The starting design is a 74-residue minibinder that rests two helices and a loop against its target, a UspA domain-containing protein from Betaproteobacteria. All structures and effects on binding described here are computed predictions, and none has been measured in a laboratory.

Target sequence: MRKALVPVDGSANSDRAVQHLLTLAQTNPALEVLLLNVQPEVDDWQVRRFLKKEEVEAMEEAKGGDALQSARAILDAAQIKYQPLVLIGPVAETIAQTASAEQCDGIVMGTHGLGAAASMLLGSVSSDVIQQTTVPVTLVK

Starting design: MKARAYRERDPKMGPDAQLDQNIFLFKYLAVAYDRLKRKKVKSAEEKKDMAKIIDEARYFASEIKYWKAVIAAQ

Backbone model:
């Protein structure tokens, strides 16, 4: 693995995926890490009609930055190099497209995300990413 | 003016995700309201928008209450 895409959402599950990544990065100092959060678009007419484009973008960027915070703290403490990125769009599709666009050869992510039902074997995002990419996916419990 | 049809609840989304989404939709409305509130002079249309924002915020507040209750019952 030369370049890993690491999608996170600020949950404990995504933080465990980052902890696992540390073991890969420490045994391969040349590993490139792209730390990604994807914020869904605000498409609710009841809300969107009252917002300026700049207001939506600023709020989504701030929410994405907050979602990266715990993962960044883990990587910074371990002195692992990474590129943080916040994108806006459909979550699983954006993850799959970003892995291809950034020429990532691996995706490392949690089995569940923020708000997934704890009784499920996989969250909807991880299930959808597996269906939409040919890039190897490492799922971390 | 009466509120339009509200968003459907996504059956694939768990209760915690539903709650989080409604909280953030409420916050987006608060941003829009604060922008209009800060204007010294408001048009009639802007005053109507402020009232509509309050009505939409009440809808999302009731959805937040609902999902908090669902989570508490688990």
């Amino acid at each position: 693995m030369r370049k890993a895409l690491v999608p996170v959402d600020g949950s404990a599950n995504s933080d465990r995926a980052v902890q696992h990544l540390l073991t890969l990065a420490q045994t391969n100092p040349a590993l490139e890490v792209l730390l990604l959060n994807v914020q869904p678009e605000v498409d609710d007419w009841q809300v969107r009609r009252f917002l300026k484009k700049e207001e939506v973008e600023a709020m989504e960027e701030a929410k994405g930055g907050d979602a990266l915070q715990s993962a960044r703290a883990i990587l910074d403490a371990a002195q692992i190099k990474y590129q943080p990125l916040v994108l806006i769009g459909p979550v699983a599709e954006t993850i799959a497209q970003t892995a291809s666009a950034e020429q990532c050869d691996g995706i490392v992510m949690g089995t569940h995300g923020l708000g997934a039902a704890a009784s499920m074997l996989l969250g909807s995002v991880s299930s959808d990413v597996i269906q939409q990419t040919t890039v190897p996916v490492t799922l971390v419990k | 003016m009466k509120a339009r049809a509200y968003r459907e609840r996504d059956p694939k989304m768990g209760p915690d995700a539903q709650l989080d989404q409604n909280i953030f939709l409420f916050k987006y409305l608060a941003v829009a309201y604060d922008r209009l509130k800060r204007k010294k002079v408001k048009s009639a249309e802007e005053k109507k928008d402020m009232a509509k924002i309050i009505d939409e915020a009440r809808y999302f507040a009731s959805e937040i209450k609902y999902w908090k209750a669902v989570i508490a019952a688990q």

The binder's first helix lays L25, Y28, L29, V31 and A32 across a hydrophobic patch formed by target V42, V47, F50, L51 and M59. Salt bridges flank this patch, joining binder D20 to target K63 and binder R35 to target E55. From the second helix, D49, K52 and I53 gather around target F50, while E56 and F60 meet target Q46. In the binder's loop, R7 pairs with target D44. Each variant is made from the best design so far, called the template, and compared with it.

The first variant changes D to H at position 16, and predicted affinity is far lower. In the template, D16 sits in the first helix and only grazes target G115. With histidine there, the binder cannot be placed on the target reliably. So slight a contact does not explain the loss, although the negative charge may matter to the helix or its surroundings.

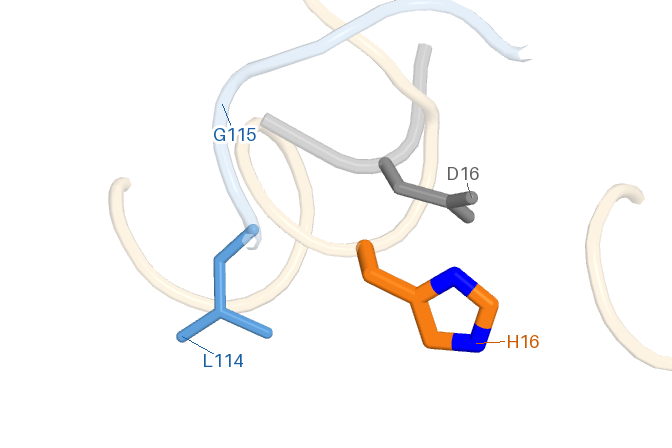
D to H at position 16 near target L114 and G115, with the old side chain in gray, the new one in orange and target residues in blue. In every panel, a dashed line is a polar contact in that particular model; a bond that most other predictions lack is treated as absent in the text.

Changing Y to D at position 6 is predicted to be deleterious. This loop tyrosine lightly brushes target Q46, and the aspartate variant has no dependable binding mode. One possible reason is that a short acidic side chain is a poor neighbor for a target loop that already carries D43 and D44.

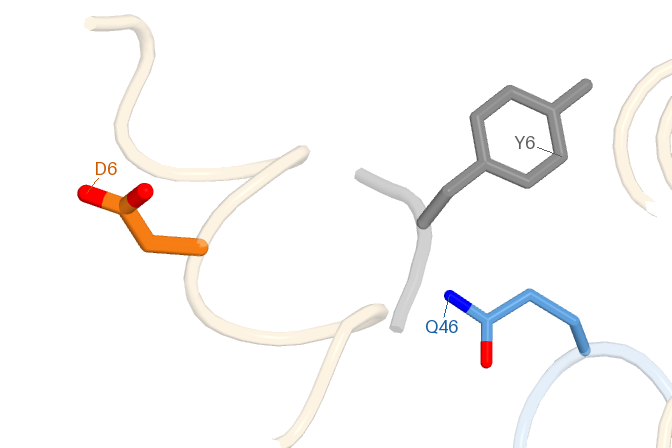
Y to D at position 6 beside target Q46, with the variant overlaid on the template's pose.

A variant combining D to N at position 16 with L to R at position 29 scores far below the template. Its placement is uncertain, so only the old contacts offer clues. Binder L29, in the first helix, lies against target V47 and F50, where a charged arginine would probably be costly to bury. Asparagine also removes the charge at position 16, as histidine does. Either mutation, or both, could be responsible.

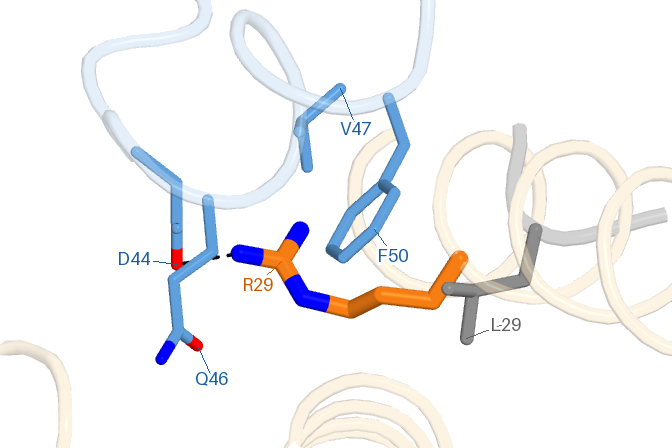
L to R at position 29, shown with target D44, Q46, V47 and F50.

With K to E at position 52, predicted affinity is higher. The lysine in the second helix leans on target F50, and glutamate keeps that contact while adding a salt bridge to target R49. The likely benefit is that a positive charge near the target's arginine gives way to a complementary one, with enough side chain left to cover the phenyl ring. This variant becomes the template.

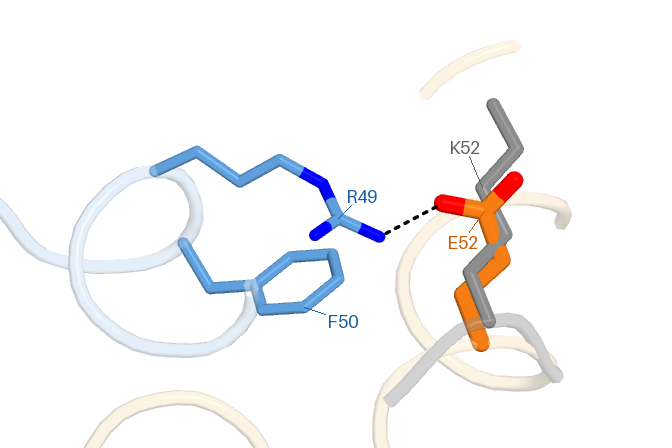
K to E at position 52, next to target R49 and F50.

The mutation of G to Q at position 14 is predicted to be neutral. The loop glycine hardly reaches target G115, whereas glutamine lies along target G115, A116 and A117. The added contact may be offset by the cost of ordering a long, flexible polar side chain, and the template keeps glycine.

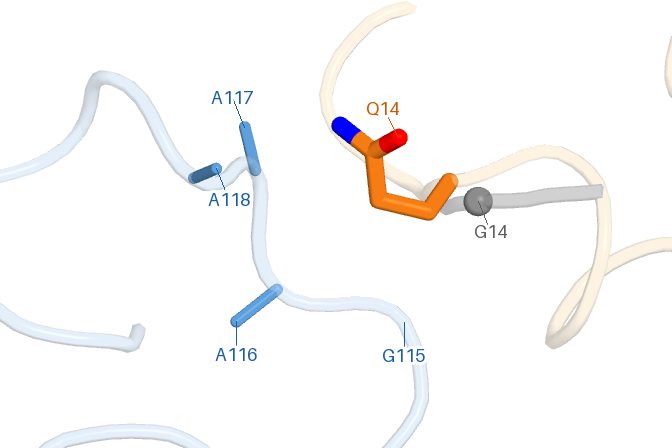
G to Q at position 14, alongside target G115, A116, A117 and A118.

Changing D to V at position 49 leaves predicted affinity about where it was. Both side chains rest on target F50 from the second helix. Elsewhere, binder R7 gains a backbone hydrogen bond to target Q46, binder Y59 meets the same glutamine, and binder E56 reaches target F50. Neither these additions nor a more hydrophobic neighbor for the ring yields a net gain, and the mutation is not kept.

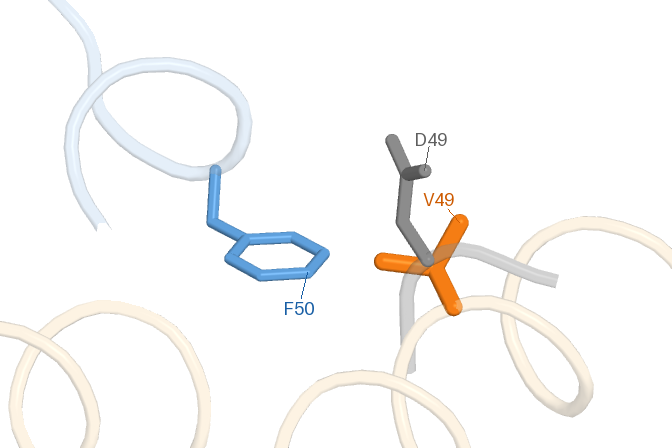
D to V at position 49, with target F50.

The variant with K to I at position 12 scores about level with the template. The loop lysine has no consistent partner, while isoleucine contacts target M120, and binder A17 settles against target G115. This peripheral hydrophobic contact appears to add little, so lysine stays.

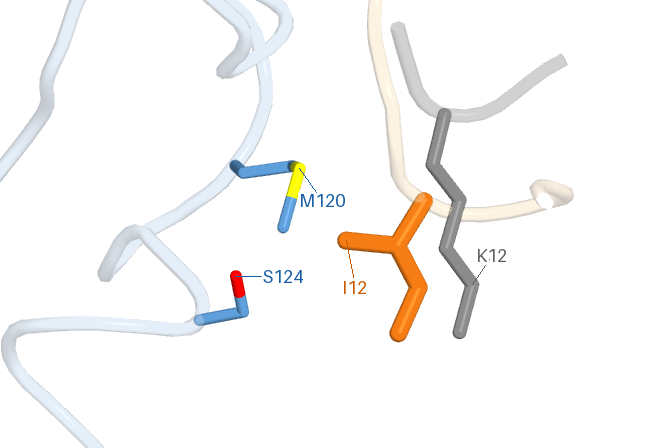
K to I at position 12, near target M120 and S124.

Pairing K to Y at position 12 with Y to R at position 28 is predicted to be strongly deleterious. In the template, Y28 projects from the first helix among target V42, V47, L51, V56 and M59 and forms a hydrogen bond with target E60. The variant has no trustworthy placement. A charge in that hydrophobic cluster is the more plausible cause, but the effects of the two mutations cannot be separated.

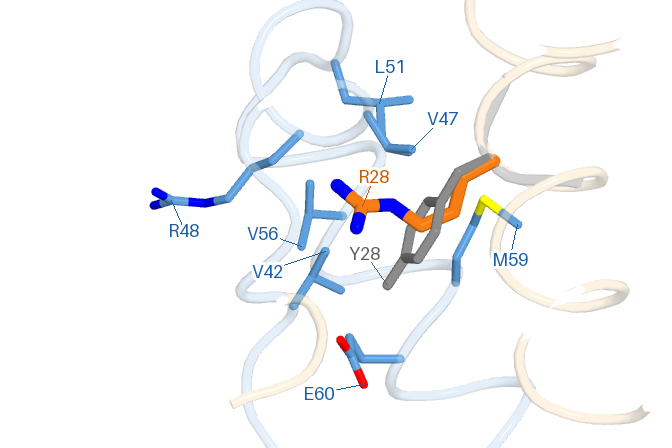
Y to R at position 28, overlaid on the template's pose among target V42, V47, L51, V56, M59 and E60.

The change of G to S at position 14 is predicted to be beneficial. Where glycine only skims target G115, serine forms a hydrogen bond to the backbone of target L114, and binder A17 closes onto G115. Since the longer glutamine is neutral here, a compact side chain with a well-placed hydroxyl seems to suit this target loop more than added surface does. S14 joins E52 in the template.

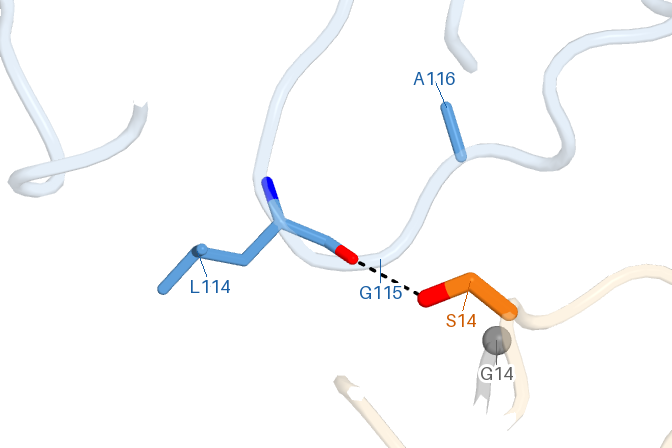
G to S at position 14, beside target L114, G115 and A116.

Predicted affinity is lower with K to S at position 12. In the current template, the lysine makes glancing contact with target G115, A116, A117 and M120, and serine retains all but M120. Contacts also disappear farther away: binder L25 with target D44, binder F60 with target Q46, and the salt bridge from binder E56 to target R49. Given that isoleucine is tolerated in the earlier template, a larger side chain here may help to seat the binder. K12 is retained.

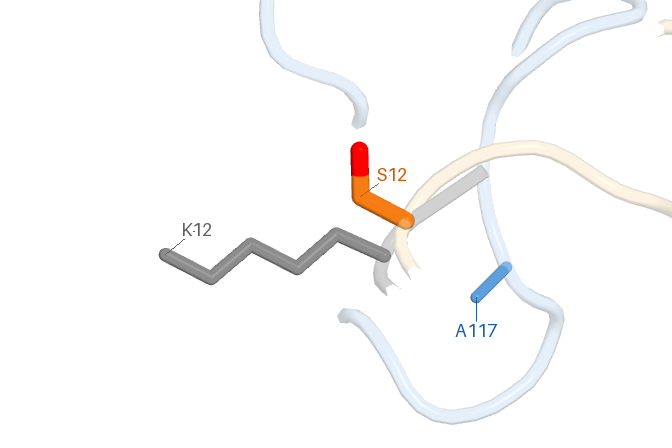
K to S at position 12, with target A117.

A variant carrying S to T at position 14 scores below the template. Threonine makes the same hydrogen bond to the backbone of target L114, but binder R4 loses contact with target W45, and binder L25 with target D44. The extra methyl group may restrict the binder's loop and shift how it lies, so preserving the hydrogen bond is apparently not enough. Serine stays.

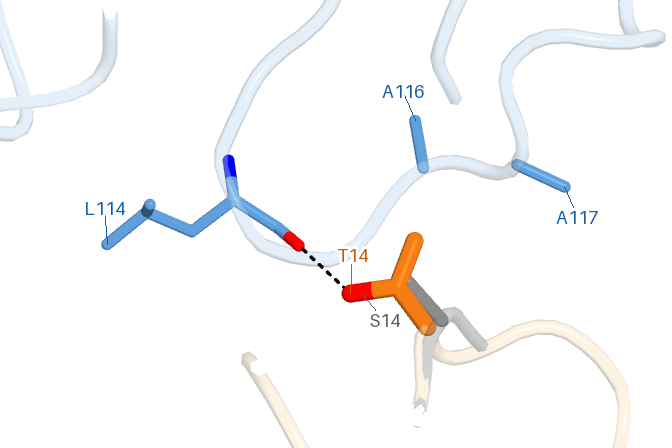
S to T at position 14, near target L114, A116 and A117.

Mutating R to A at position 7 lowers predicted affinity. The arginine lies against target D44 and forms a salt bridge with it, whereas alanine scarcely reaches it. Binder A3 gains a backbone hydrogen bond to target Q46, but binder Y6 and F60 both part from that glutamine, and binder R4 leaves target W45. The charge pair probably helps hold the binder's loop along this edge of the target, and the template keeps it.

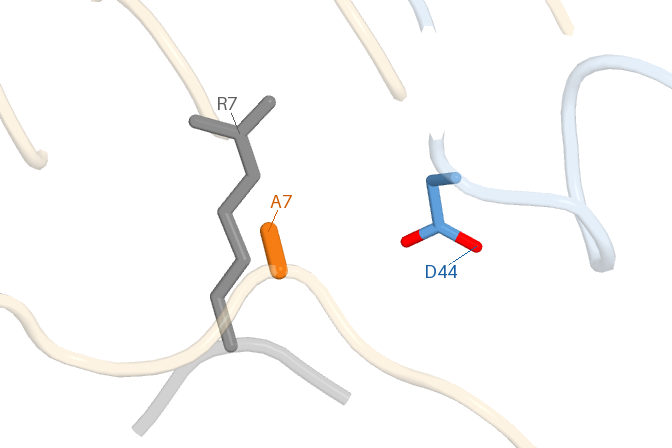
R to A at position 7, facing target D44.

With Y to H at position 28, the design scores far below the template. No reliable complex emerges, so the histidine's contacts are unknown. Histidine is aromatic and can form hydrogen bonds, but it is smaller and more polar than tyrosine, and probably a poor match for target V42, V47, L51, V56 and M59. This single mutation shows that the prediction is sensitive to position 28 in its own right.

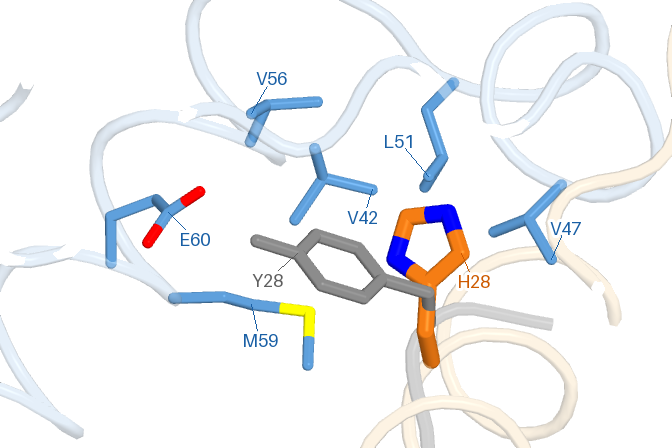
Y to H at position 28, overlaid on the template's pose with target V42, V47, L51, V56, M59 and E60.

When D to E at position 16 is combined with Y to L at position 28, predicted affinity is far higher. D16 has no stable contact in the template, while the longer glutamate keeps the negative charge and reaches target L114 and G115. Nearby, binder D20 gains contact with target L114, and binder A17 moves off G115. Leucine at position 28 still nestles among target V42, V47, L51 and M59, giving up target V56 and the hydrogen bond to target E60.

Neither mutation is tested alone, so the gain belongs to the pair. Read alongside the other variants, it suggests that position 16 favors an acid, and that hydrophobic character matters more at position 28 than a ring or a hydroxyl. Both mutations enter the template.

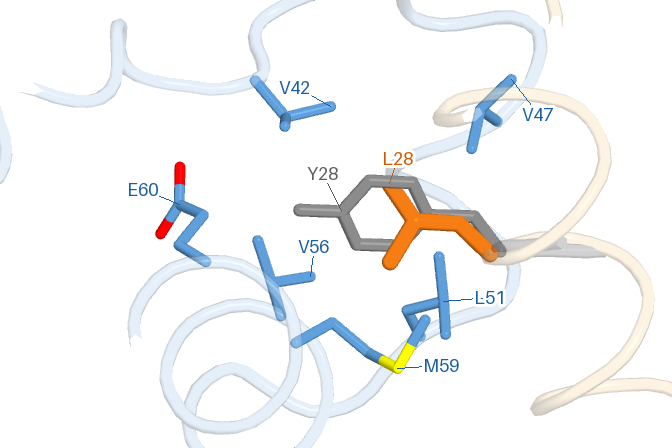
Y to L at position 28, among target V42, V47, L51, V56, M59 and E60.

The mutation of R to Y at position 7 is predicted to be deleterious. Tyrosine touches target D44 and forms a hydrogen bond with it, but the salt bridge is gone. So are the backbone hydrogen bonds from binder R4 and A5 to target Q46, and the contact of R4 with target W45. Together with the alanine result, this suggests that D44 is best met by a positive charge, and arginine remains.

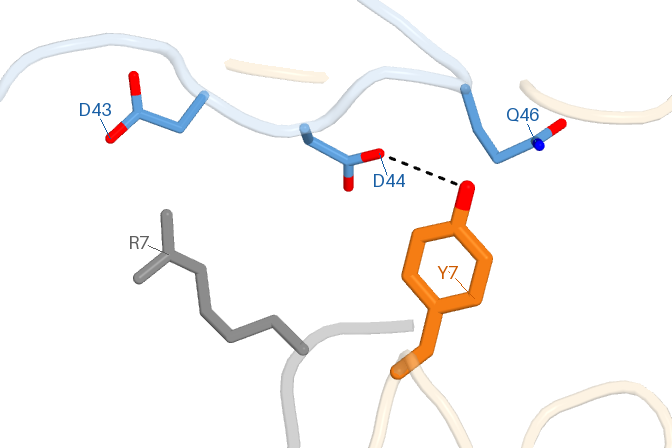
R to Y at position 7, beside target D43, D44 and Q46.

Predicted affinity is essentially unchanged by A to G at position 32. The alanine methyl in the first helix sits against target F50 and L51, which glycine only just reaches. This small contact seems dispensable, perhaps because larger neighbors cover the same patch. The template keeps alanine.

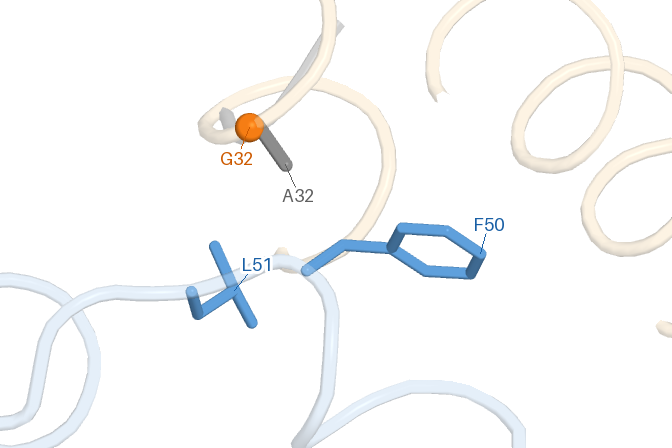
A to G at position 32, with target F50 and L51.

The variant with Y to G at position 6 scores below the template. Here the tyrosine rests on target Q46, while glycine has no lasting contact. Binder R7 picks up a contact with Q46, but binder R4 and A5 lose their backbone hydrogen bonds to it, and R4 separates from target W45. As aspartate is also unfavorable at this position, the ring may help organize the binder's loop. Tyrosine is kept.

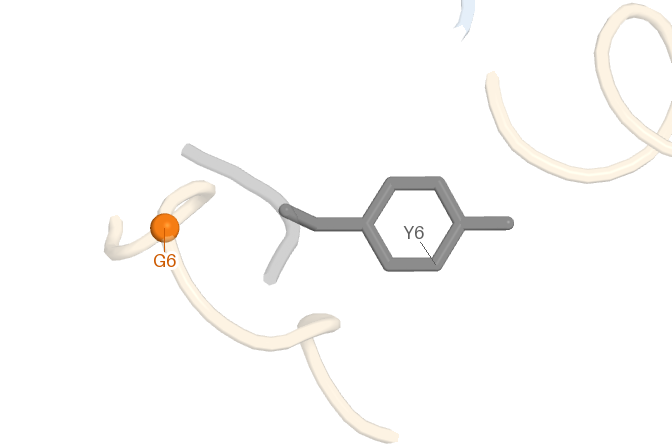
Y to G at position 6, with the template overlaid on the variant's pose and no target residue near enough to be drawn.

The best design overall carries G to S at position 14, D to E at position 16, Y to L at position 28 and K to E at position 52. Its predicted affinity is far higher than that of the starting design, and its interface is modelled with confidence.

Final design: MKARAYRERDPKMSPEAQLDQNIFLFKLLAVAYDRLKRKKVKSAEEKKDMAEIIDEARYFASEIKYWKAVIAAQ

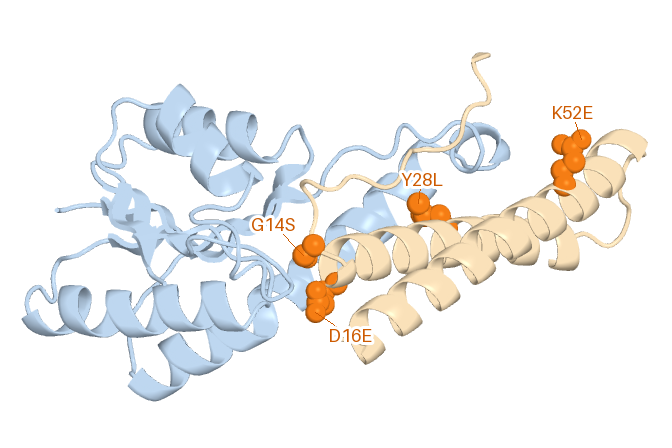
The final complex, with the target in pale blue, the binder in pale orange and the side chains that differ from the start as orange spheres.

Against this target, the predictions favor a hydrophobic helical face, here binder F24, L25, L28, L29 and V31, covering target V42, V47, F50, L51 and M59. Around it they favor complementary charges: arginine at binder position 7 for target D44, and glutamate at position 52 for target R49. Salt bridges from binder D20 to target K63, R35 to target E55 and E56 to target R49 complete the rim, though no variant mutates those positions. Near target L114 and G115, the preferred binder residues are serine at position 14 and an acid at position 16, with glutamate there favored in combination with L28. Tyrosine at position 6 appears to support the loop's backbone hydrogen bonds to target Q46.

The predictions argue against polar or charged residues in the hydrophobic center, most clearly at binder position 28 and less certainly at 29. They also disfavor removing the charge at position 7 or 16, shrinking the side chain at 6 or 12, and placing threonine at 14. Extra hydrophobicity at positions 12 and 49 brings no predicted gain, so matching the chemistry of each part of the site appears to matter more than simply adding contact.